The target is a response regulator receiver from Kutzneria sp.

Target sequence: MFSYGTHGFQEIDAQFLLLYTLVAQSALQSVGRARMAEEQIEQLRAAMESRAVIEQAKGILMAVRGLTDDQAFQELVAQSQRDNVKLRTVARRFVAMATGRVPGAKAGEGQ

Starting nanobody sequence: QVQLQESGGGLVQAGGSLRLSCAASGSIYNIYMSGWYRQAPGKQRELVAAIKEDGKIIYANSVKGRFTISRDNAANTVYLQMNSLKPEDTAVYYCNVVEDDILLGIETYWGQGTQVTVSS

Computed backbone of the complex, before any changes:
């Protein structure tokens, strides 16, 4: 049977308060680490998707134009310079054209 | 921000030699490929030479045996030794660096170019 006792701010209450603040601080630190990890995961995911579309474009160039892996990559780099766009954008456009899609052709898409 | 600075261009007589340098400034940690492209008036920019991270070297057929690419990783600098120059080699030469960072992805960087003129 628990009963309410008379107490003011005592050493035991200070110890519980300290414990609560340490737990709260640890929880806040964990949230911060989780947010940073989520940002890094999204960056990695975006980088992996960018690499995947570049490799797809290289594969199409190798098959269609008989280029080596290195030649296909250098062609994408050269096209990126000619169009003044990122390499992943050139690759995405090339894959879209090869698959019958028109990337970013509608409603204000452009440089 | 990465910046590439070319140097070593100029006017030279046919049969002469030039050495181009490209120094990278800023934070480039994961270089996948470095190289040289050139653009003659009225033509598209074309690959001249490239060196990959693993040391594999690629040359355009028109320069094989005459040009040599090399890299000084400590100085973050790539060189193009151009020997037996011909008037057809006249162009603006551009340095190119490809960074492949696992988190930032693939990025390409270009220098502003250096003029090479080979007189007859």
């Amino acid at each position: 049977m628990f009963s309410y006792g008379t107490h003011g701010f005592q050493e035991i209450d200070a110890q519980f308060l300290l414990l609560y603040t340490l737990v709260a601080q640890s929880a806040l630190q964990s949230v911060g680490r989780a947010r940073m990890a989520e940002e890094q995961i999204e960056q990695l995911r975006a980088a992996m998707e960018s690499r995947a579309v570049i490799e797809q474009a290289k594969g199409i160039l190798m098959a269609v134009r008989g280029l080596t892996d290195d030649q296909a990559f250098q062609e994408l780099v050269a096209q990126s310079q000619r169009d003044n766009v990122k390499l992943r954008t050139v690759a995405r456009r090339f894959v879209a054209m090869a698959t019958g899609r028109v990337p970013g052709a509608k409603a204000g898409e452009g440089q | 921000q990465v910046q590439l600075q070319e140097s070593g261009g100029g006017l030279v007589q046919a049969g002469g030699s030039l050495r181009l340098s490209c120094a990278a400034s800023g934070s480039i940690y994961n270089i996948y490929m470095s190289g040289w492209y050139r653009q003659a008036p009225g033509k598209q920019r074309e690959l001249v030479a490239a060196i990959k991270e693993d040391g594999k070297i690629i040359y355009a057929n028109s320069v094989k045996g005459r040009f040599t690419i090399s890299r000084d990783n400590a100085a973050n600098t790539v060189y193009l030794q151009m020997n037996s120059l011909k008037p057809e080699d006249t162009a603006v030469y551009y340095c190119n660096v490809v960074e492949d960072d696992i988190l930032l992805g693939i990025e390409t960087y270009w220098g502003q170019g250096t003029q090479v003129t080979v007189s007859s």

Every structure and every verdict on binding here is computed, not measured.

The first variant changes I to L at position 58 and L to F at position 103 of the binder, numbered sequentially. I58, in CDR2, rests against target D70, and L103, in CDR3, against target L44. With both edits in place, the target is predicted to be engaged better than by the starting design. L58 keeps its partner, F103 adds target Q40, and binder I102 now meets L44. Fuller cover of this helix may help, though neither edit is tested alone. This variant becomes the template, the design on which further edits are made.

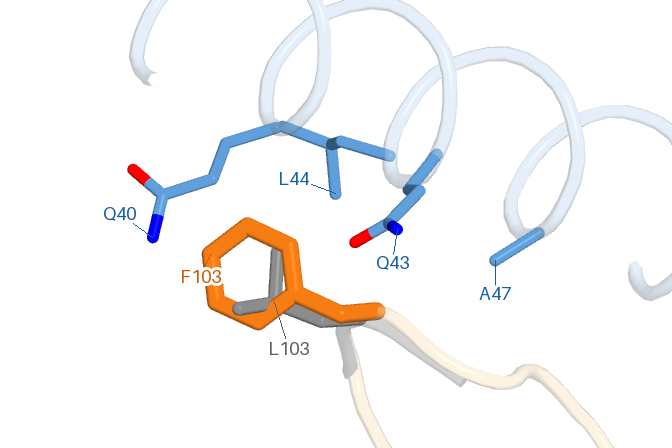
L to F at position 103, with the old side chain gray, the new one orange, and target Q40, Q43, L44 and A47 blue. Here and below, any dashes link polar atoms that lie close in one sampled model; the discussion ignores those that don't recur across predictions.

I to R at position 102 alters a CDR3 residue lying against target L44. As a result, predicted affinity decreases, and the edit is dropped. R102 still reaches L44, but its positive charge may be unwelcome near target R51.

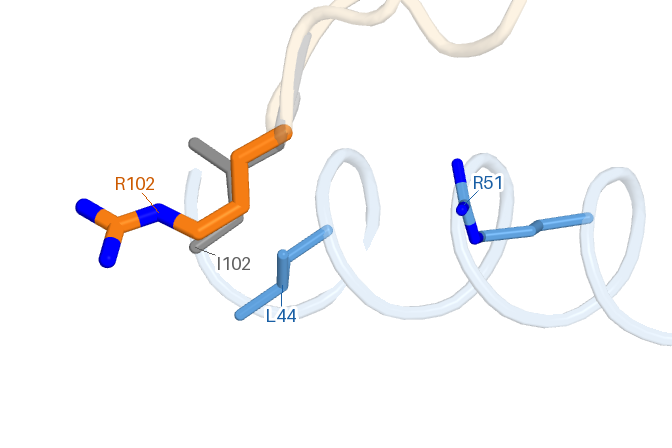
I to R at position 102, with target L44 and R51.

The next variant pairs I to W at position 102 with G to Q at position 105. I102 touches target L44, while G105 only grazes target A47 and R51. Modeling suggests that the pair greatly loosens binding relative to the template, which is kept. No reliable docked arrangement emerges. Either larger side chain could crowd the helix, or the loop may need glycine's flexibility.

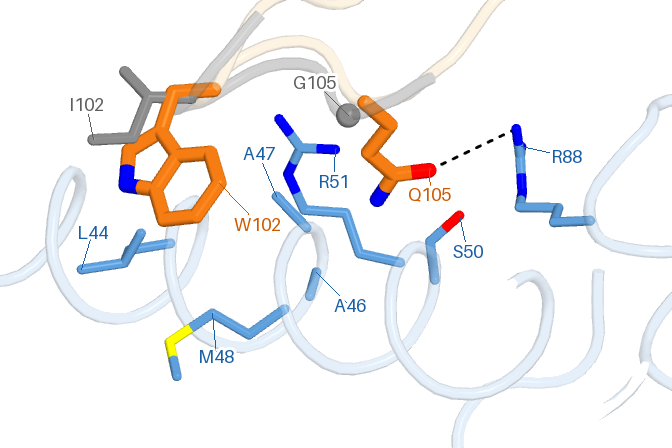
I to W at position 102 and G to Q at position 105, with target residues including L44, A47 and R51.

D to E at position 100 lengthens the CDR3 side chain that forms a salt bridge with target R51. Once this edit is made, the predicted interaction is severely undermined, and D100 stays. The variant cannot be placed on the target with confidence. Because the charge is unchanged, the fault probably lies in where the longer side chain puts it.

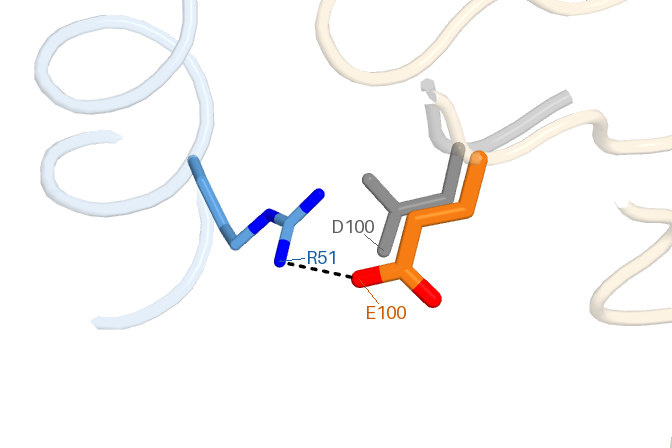
D to E at position 100, with target R51.

Another variant combines L to K at position 58 with I to L at position 106. L58 contacts target D70, and I106, in CDR3, contacts target R51 and I54. After these edits, the binder is predicted to bind far more loosely, and neither is kept. Its position on the target is uncertain, so contacts cannot show which edit is responsible.

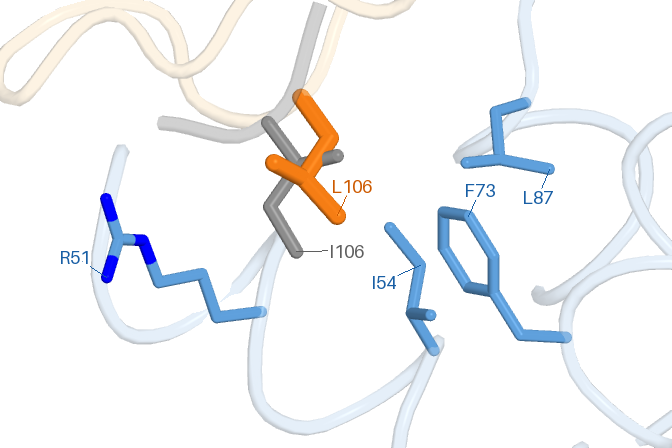
I to L at position 106, with target R51, I54, F73 and L87.

N to S at position 30 and L to H at position 104 change the periphery. N30, in CDR1, has no consistent target contact, and L104, in CDR3, just brushes target A47. With these edits in place, the modeled target is engaged better than by the template, and both are carried forward. Neither new residue holds a steady contact, so the interface offers no direct explanation.

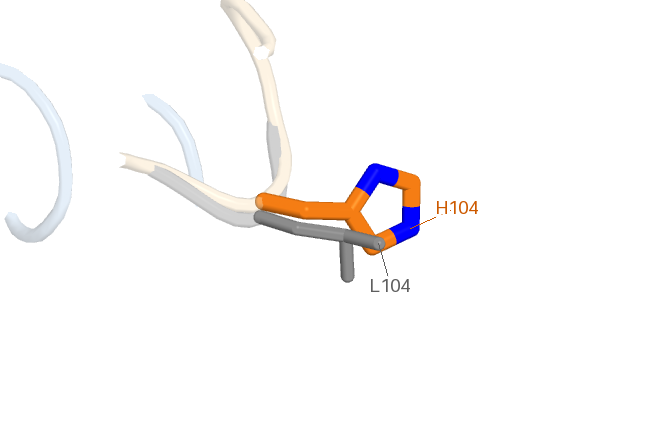
L to H at position 104, with the old binder laid onto the new pose and no target residue near enough to draw.

K to S at position 52 and E to L at position 107 come next. K52, in CDR2, forms a salt bridge with target D70, and E107, in CDR3, pairs with target K86 and R88. As a result of the edits, computed affinity falls sharply, and the template stands. No dependable complex is found. Lost charge pairing is the likely cause, though each edit's share is unknown.

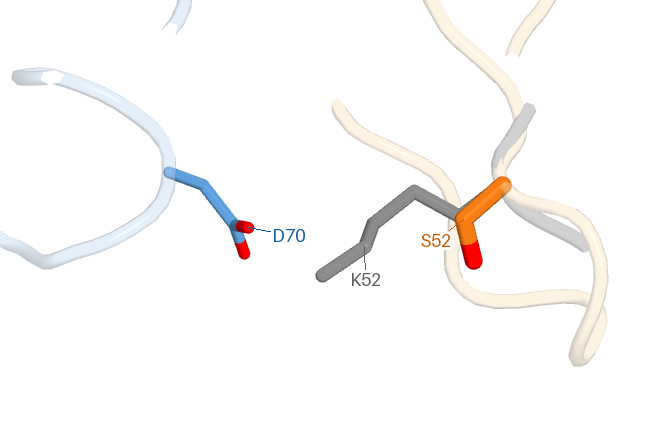
K to S at position 52 beside target D70, with the variant laid onto the template's pose.

The following variant makes L to I at position 58, which touches target D70, and D to G at position 100, which pairs with target R51. Modeling suggests that these edits loosen binding greatly, and both are discarded. The binding geometry is unresolved. Since the starting design accommodates I58, suspicion falls mainly on glycine, which removes the salt bridge and may slacken CDR3.

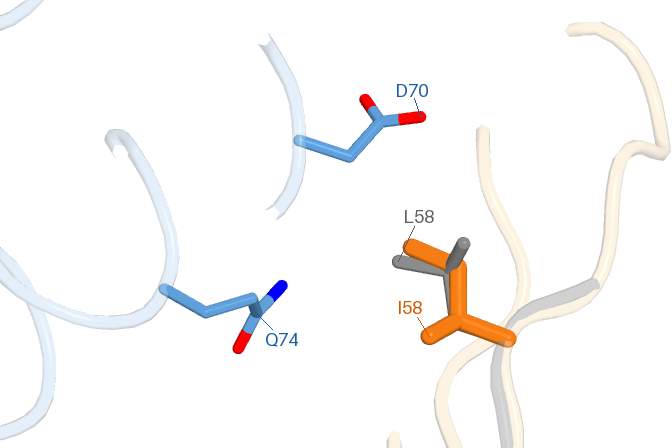
L to I at position 58 near target D70 and Q74, with the variant laid onto the template's pose.

I to W at position 102, the contact with target L44, is now made alone. Once it is made, the predicted interaction is roughly preserved, and the template keeps I102. W102 still lies against L44, while binder K52 gains packing with target D70 and binder F103 with target Q43. Bulk is apparently tolerated here, which implicates Q105 in the earlier paired loss, although the template has since changed.

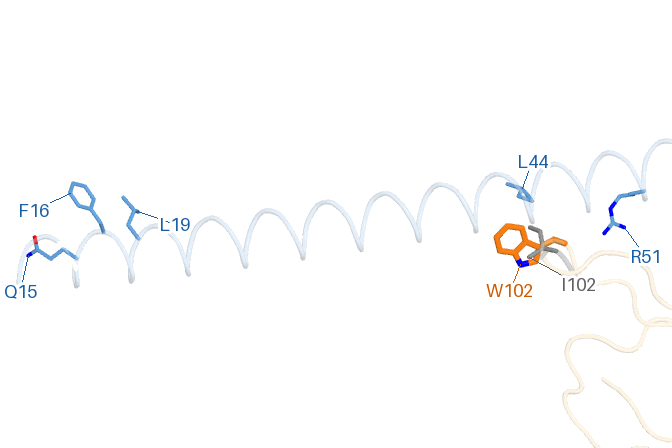
I to W at position 102, with target Q15, F16, L19, L44 and R51.

L to K at position 58 is also made alone, replacing the leucine against target D70. After this edit, the binder is expected to bind much more loosely, so L58 remains. Lysine might seem a natural partner for aspartate, yet no convincing pose results. Binder K52 already pairs with D70, and another positive charge nearby may be a poor exchange for nonpolar packing. This edit could account for the earlier loss alongside L106.

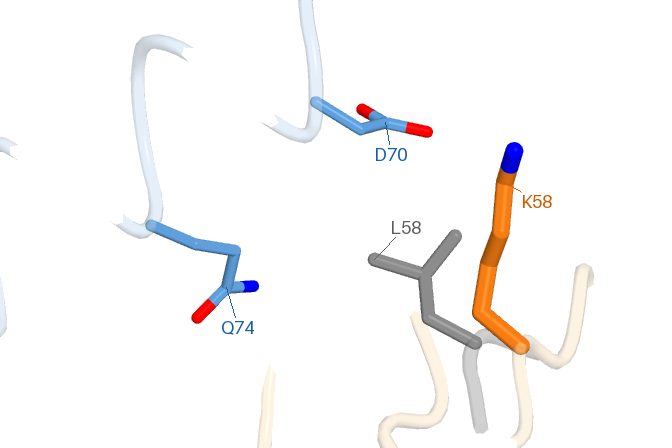
L to K at position 58, with target D70 and Q74.

M to T at position 33 shortens a CDR1 side chain that leans on target F73. With threonine in place, the target is predicted to be engaged better, and the edit joins the template. T33 retains the F73 contact. Binder framework residue Y37 gains a hydrogen bond to the backbone of target Q74 and packs against V77 and A78. The smaller residue plausibly lets this helix settle closer to the framework.

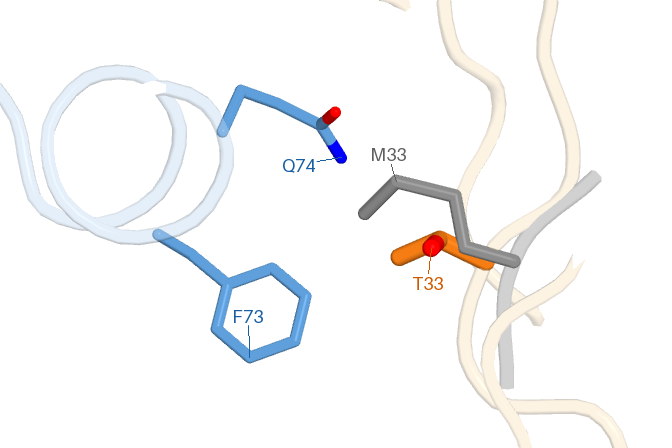
M to T at position 33, with target F73 and Q74.

The next variant joins F to L at position 103 with I to L at position 106. F103 covers target Q40, Q43 and L44, and I106 touches target R51 and I54. Following these edits, predicted affinity roughly holds, and the template is unchanged. L103 gives up Q40, and binder D101 loses its backbone hydrogen bond to R51, while L106 adds target F73 and L87. The gains and losses may offset each other.

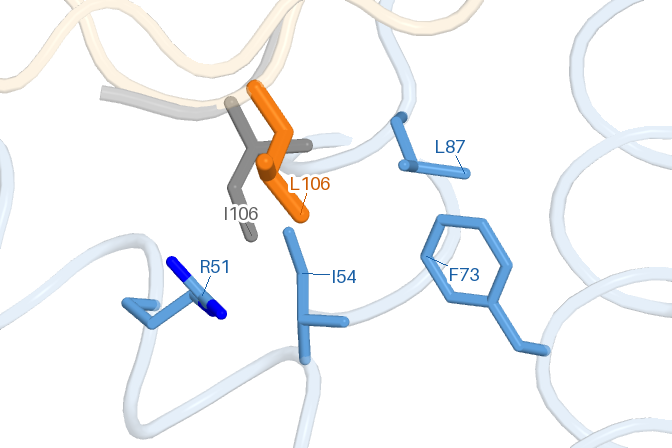
I to L at position 106 in the paired variant, with target R51, I54, F73 and L87.

I to L at position 106 is then made by itself, at the contact with target R51 and I54. The modeled complex suggests that binding is essentially unchanged, and I106 stays. Leucine keeps I54 and trades R51 for target F73, while binder K52 gains a salt bridge with target D69. Either isomer seems to suit this largely nonpolar patch.

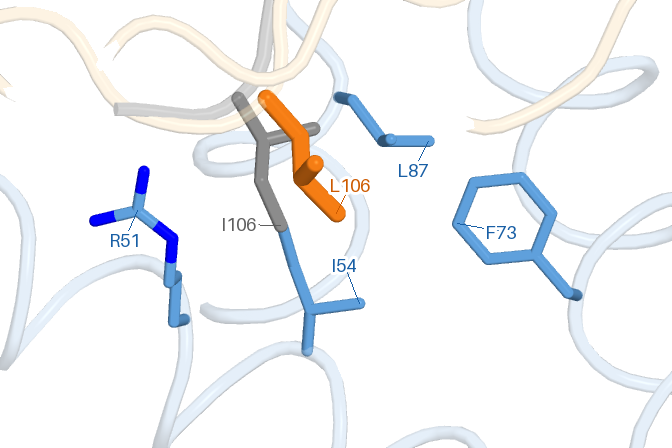
I to L at position 106 alone, with target R51, I54, F73 and L87.

L to Y at position 58 puts an aromatic ring where leucine now touches target D70 and Q71. Once it is made, the computed interaction is badly undermined, and the edit is rejected. Y58 lies against target Q74 instead, and binder Y37 loses its hydrogen bonds to Q74 and its contact with target V77. The ring probably disturbs the seating of this helix on the framework.

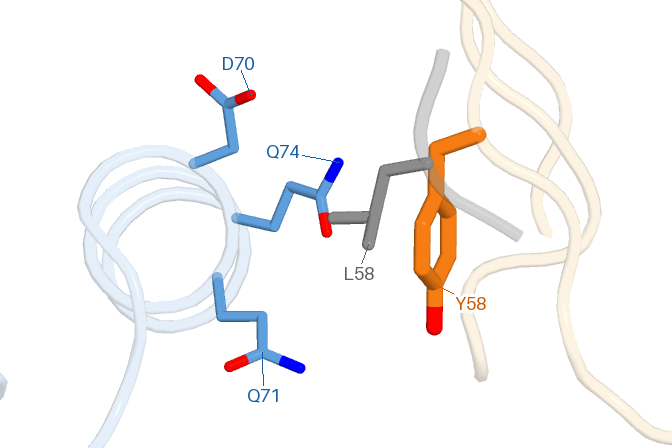
L to Y at position 58, with target D70, Q71 and Q74.

D to Y at position 100 replaces the salt-bridge partner of target R51. After this edit, the binder is predicted to bind more loosely, and D100 is retained. Tyrosine packs against R51, but binder D101 and I106 lose their contacts with that arginine, and binder F103 loses target Q40. Aspartate's charge and short reach together may organize the loop. The contacts do not explain why tyrosine costs less than glutamate does on an earlier template.

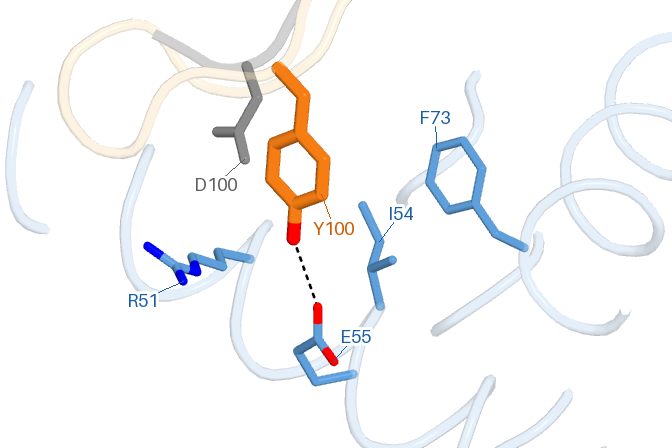
D to Y at position 100, with target R51, I54, E55 and F73.

I to L at position 102 moves the branch point of the side chain against target L44. With leucine in place, the target is predicted to be engaged about as well as by the template, which is kept. The L44 contact persists, suggesting that nonpolar character matters more here than exact shape.

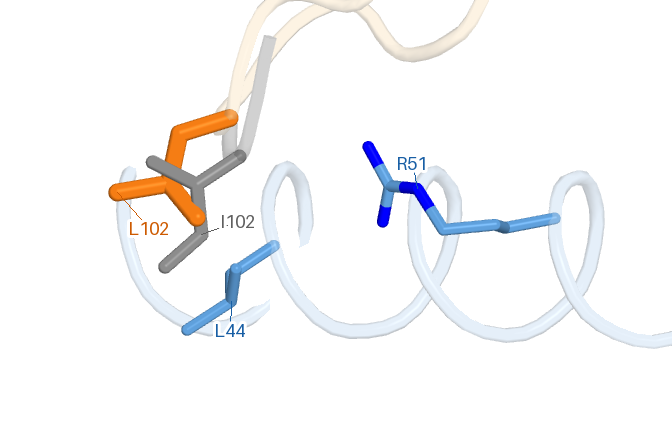
I to L at position 102, with target L44 and R51.

The best design overall carries N to S at position 30, M to T at position 33, I to L at position 58, L to F at position 103 and L to H at position 104. It is predicted to bind far better than the starting nanobody, through a confidently modeled interface.

Final sequence: QVQLQESGGGLVQAGGSLRLSCAASGSIYSIYTSGWYRQAPGKQRELVAAIKEDGKILYANSVKGRFTISRDNAANTVYLQMNSLKPEDTAVYYCNVVEDDIFHGIETYWGQGTQVTVSS

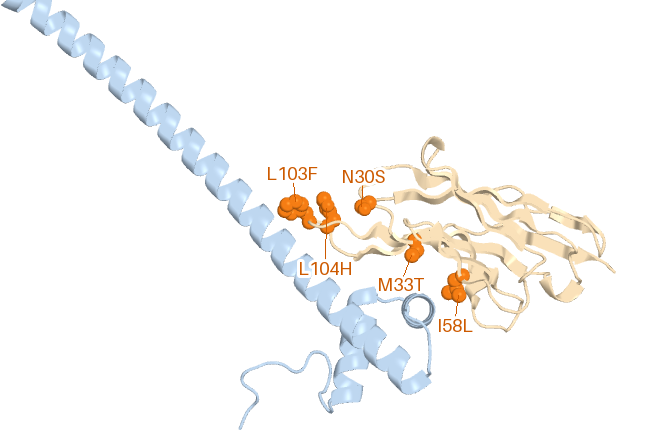
The final complex, with the target pale blue, the binder pale orange, and side chains that differ from the start as orange spheres.

For this target, the predictions favor a binder that combines close helix packing with matched charges. Binder D100 pairs with target R51, K52 with target D70, and E107 with target K86 and R88. Binder Y32, T33 and V98 gather on target F73, with compact threonine preferred to methionine at position 33. Framework Y37 hydrogen-bonds to target Q74 and joins binder W110 against target V77.

The predictions also favor a medium aliphatic residue at binder position 58 and nonpolar residues along CDR3, where there is more latitude. Position 102 accepts I, L or W, position 106 accepts I or L, and position 103 accepts F or, at least alongside L106, L. They argue against K or Y at position 58, R at position 102, and replacing D100, even with glutamate. On the less direct evidence of paired edits, they also discourage glutamine in place of G105 and removing the charges of K52 and E107 together.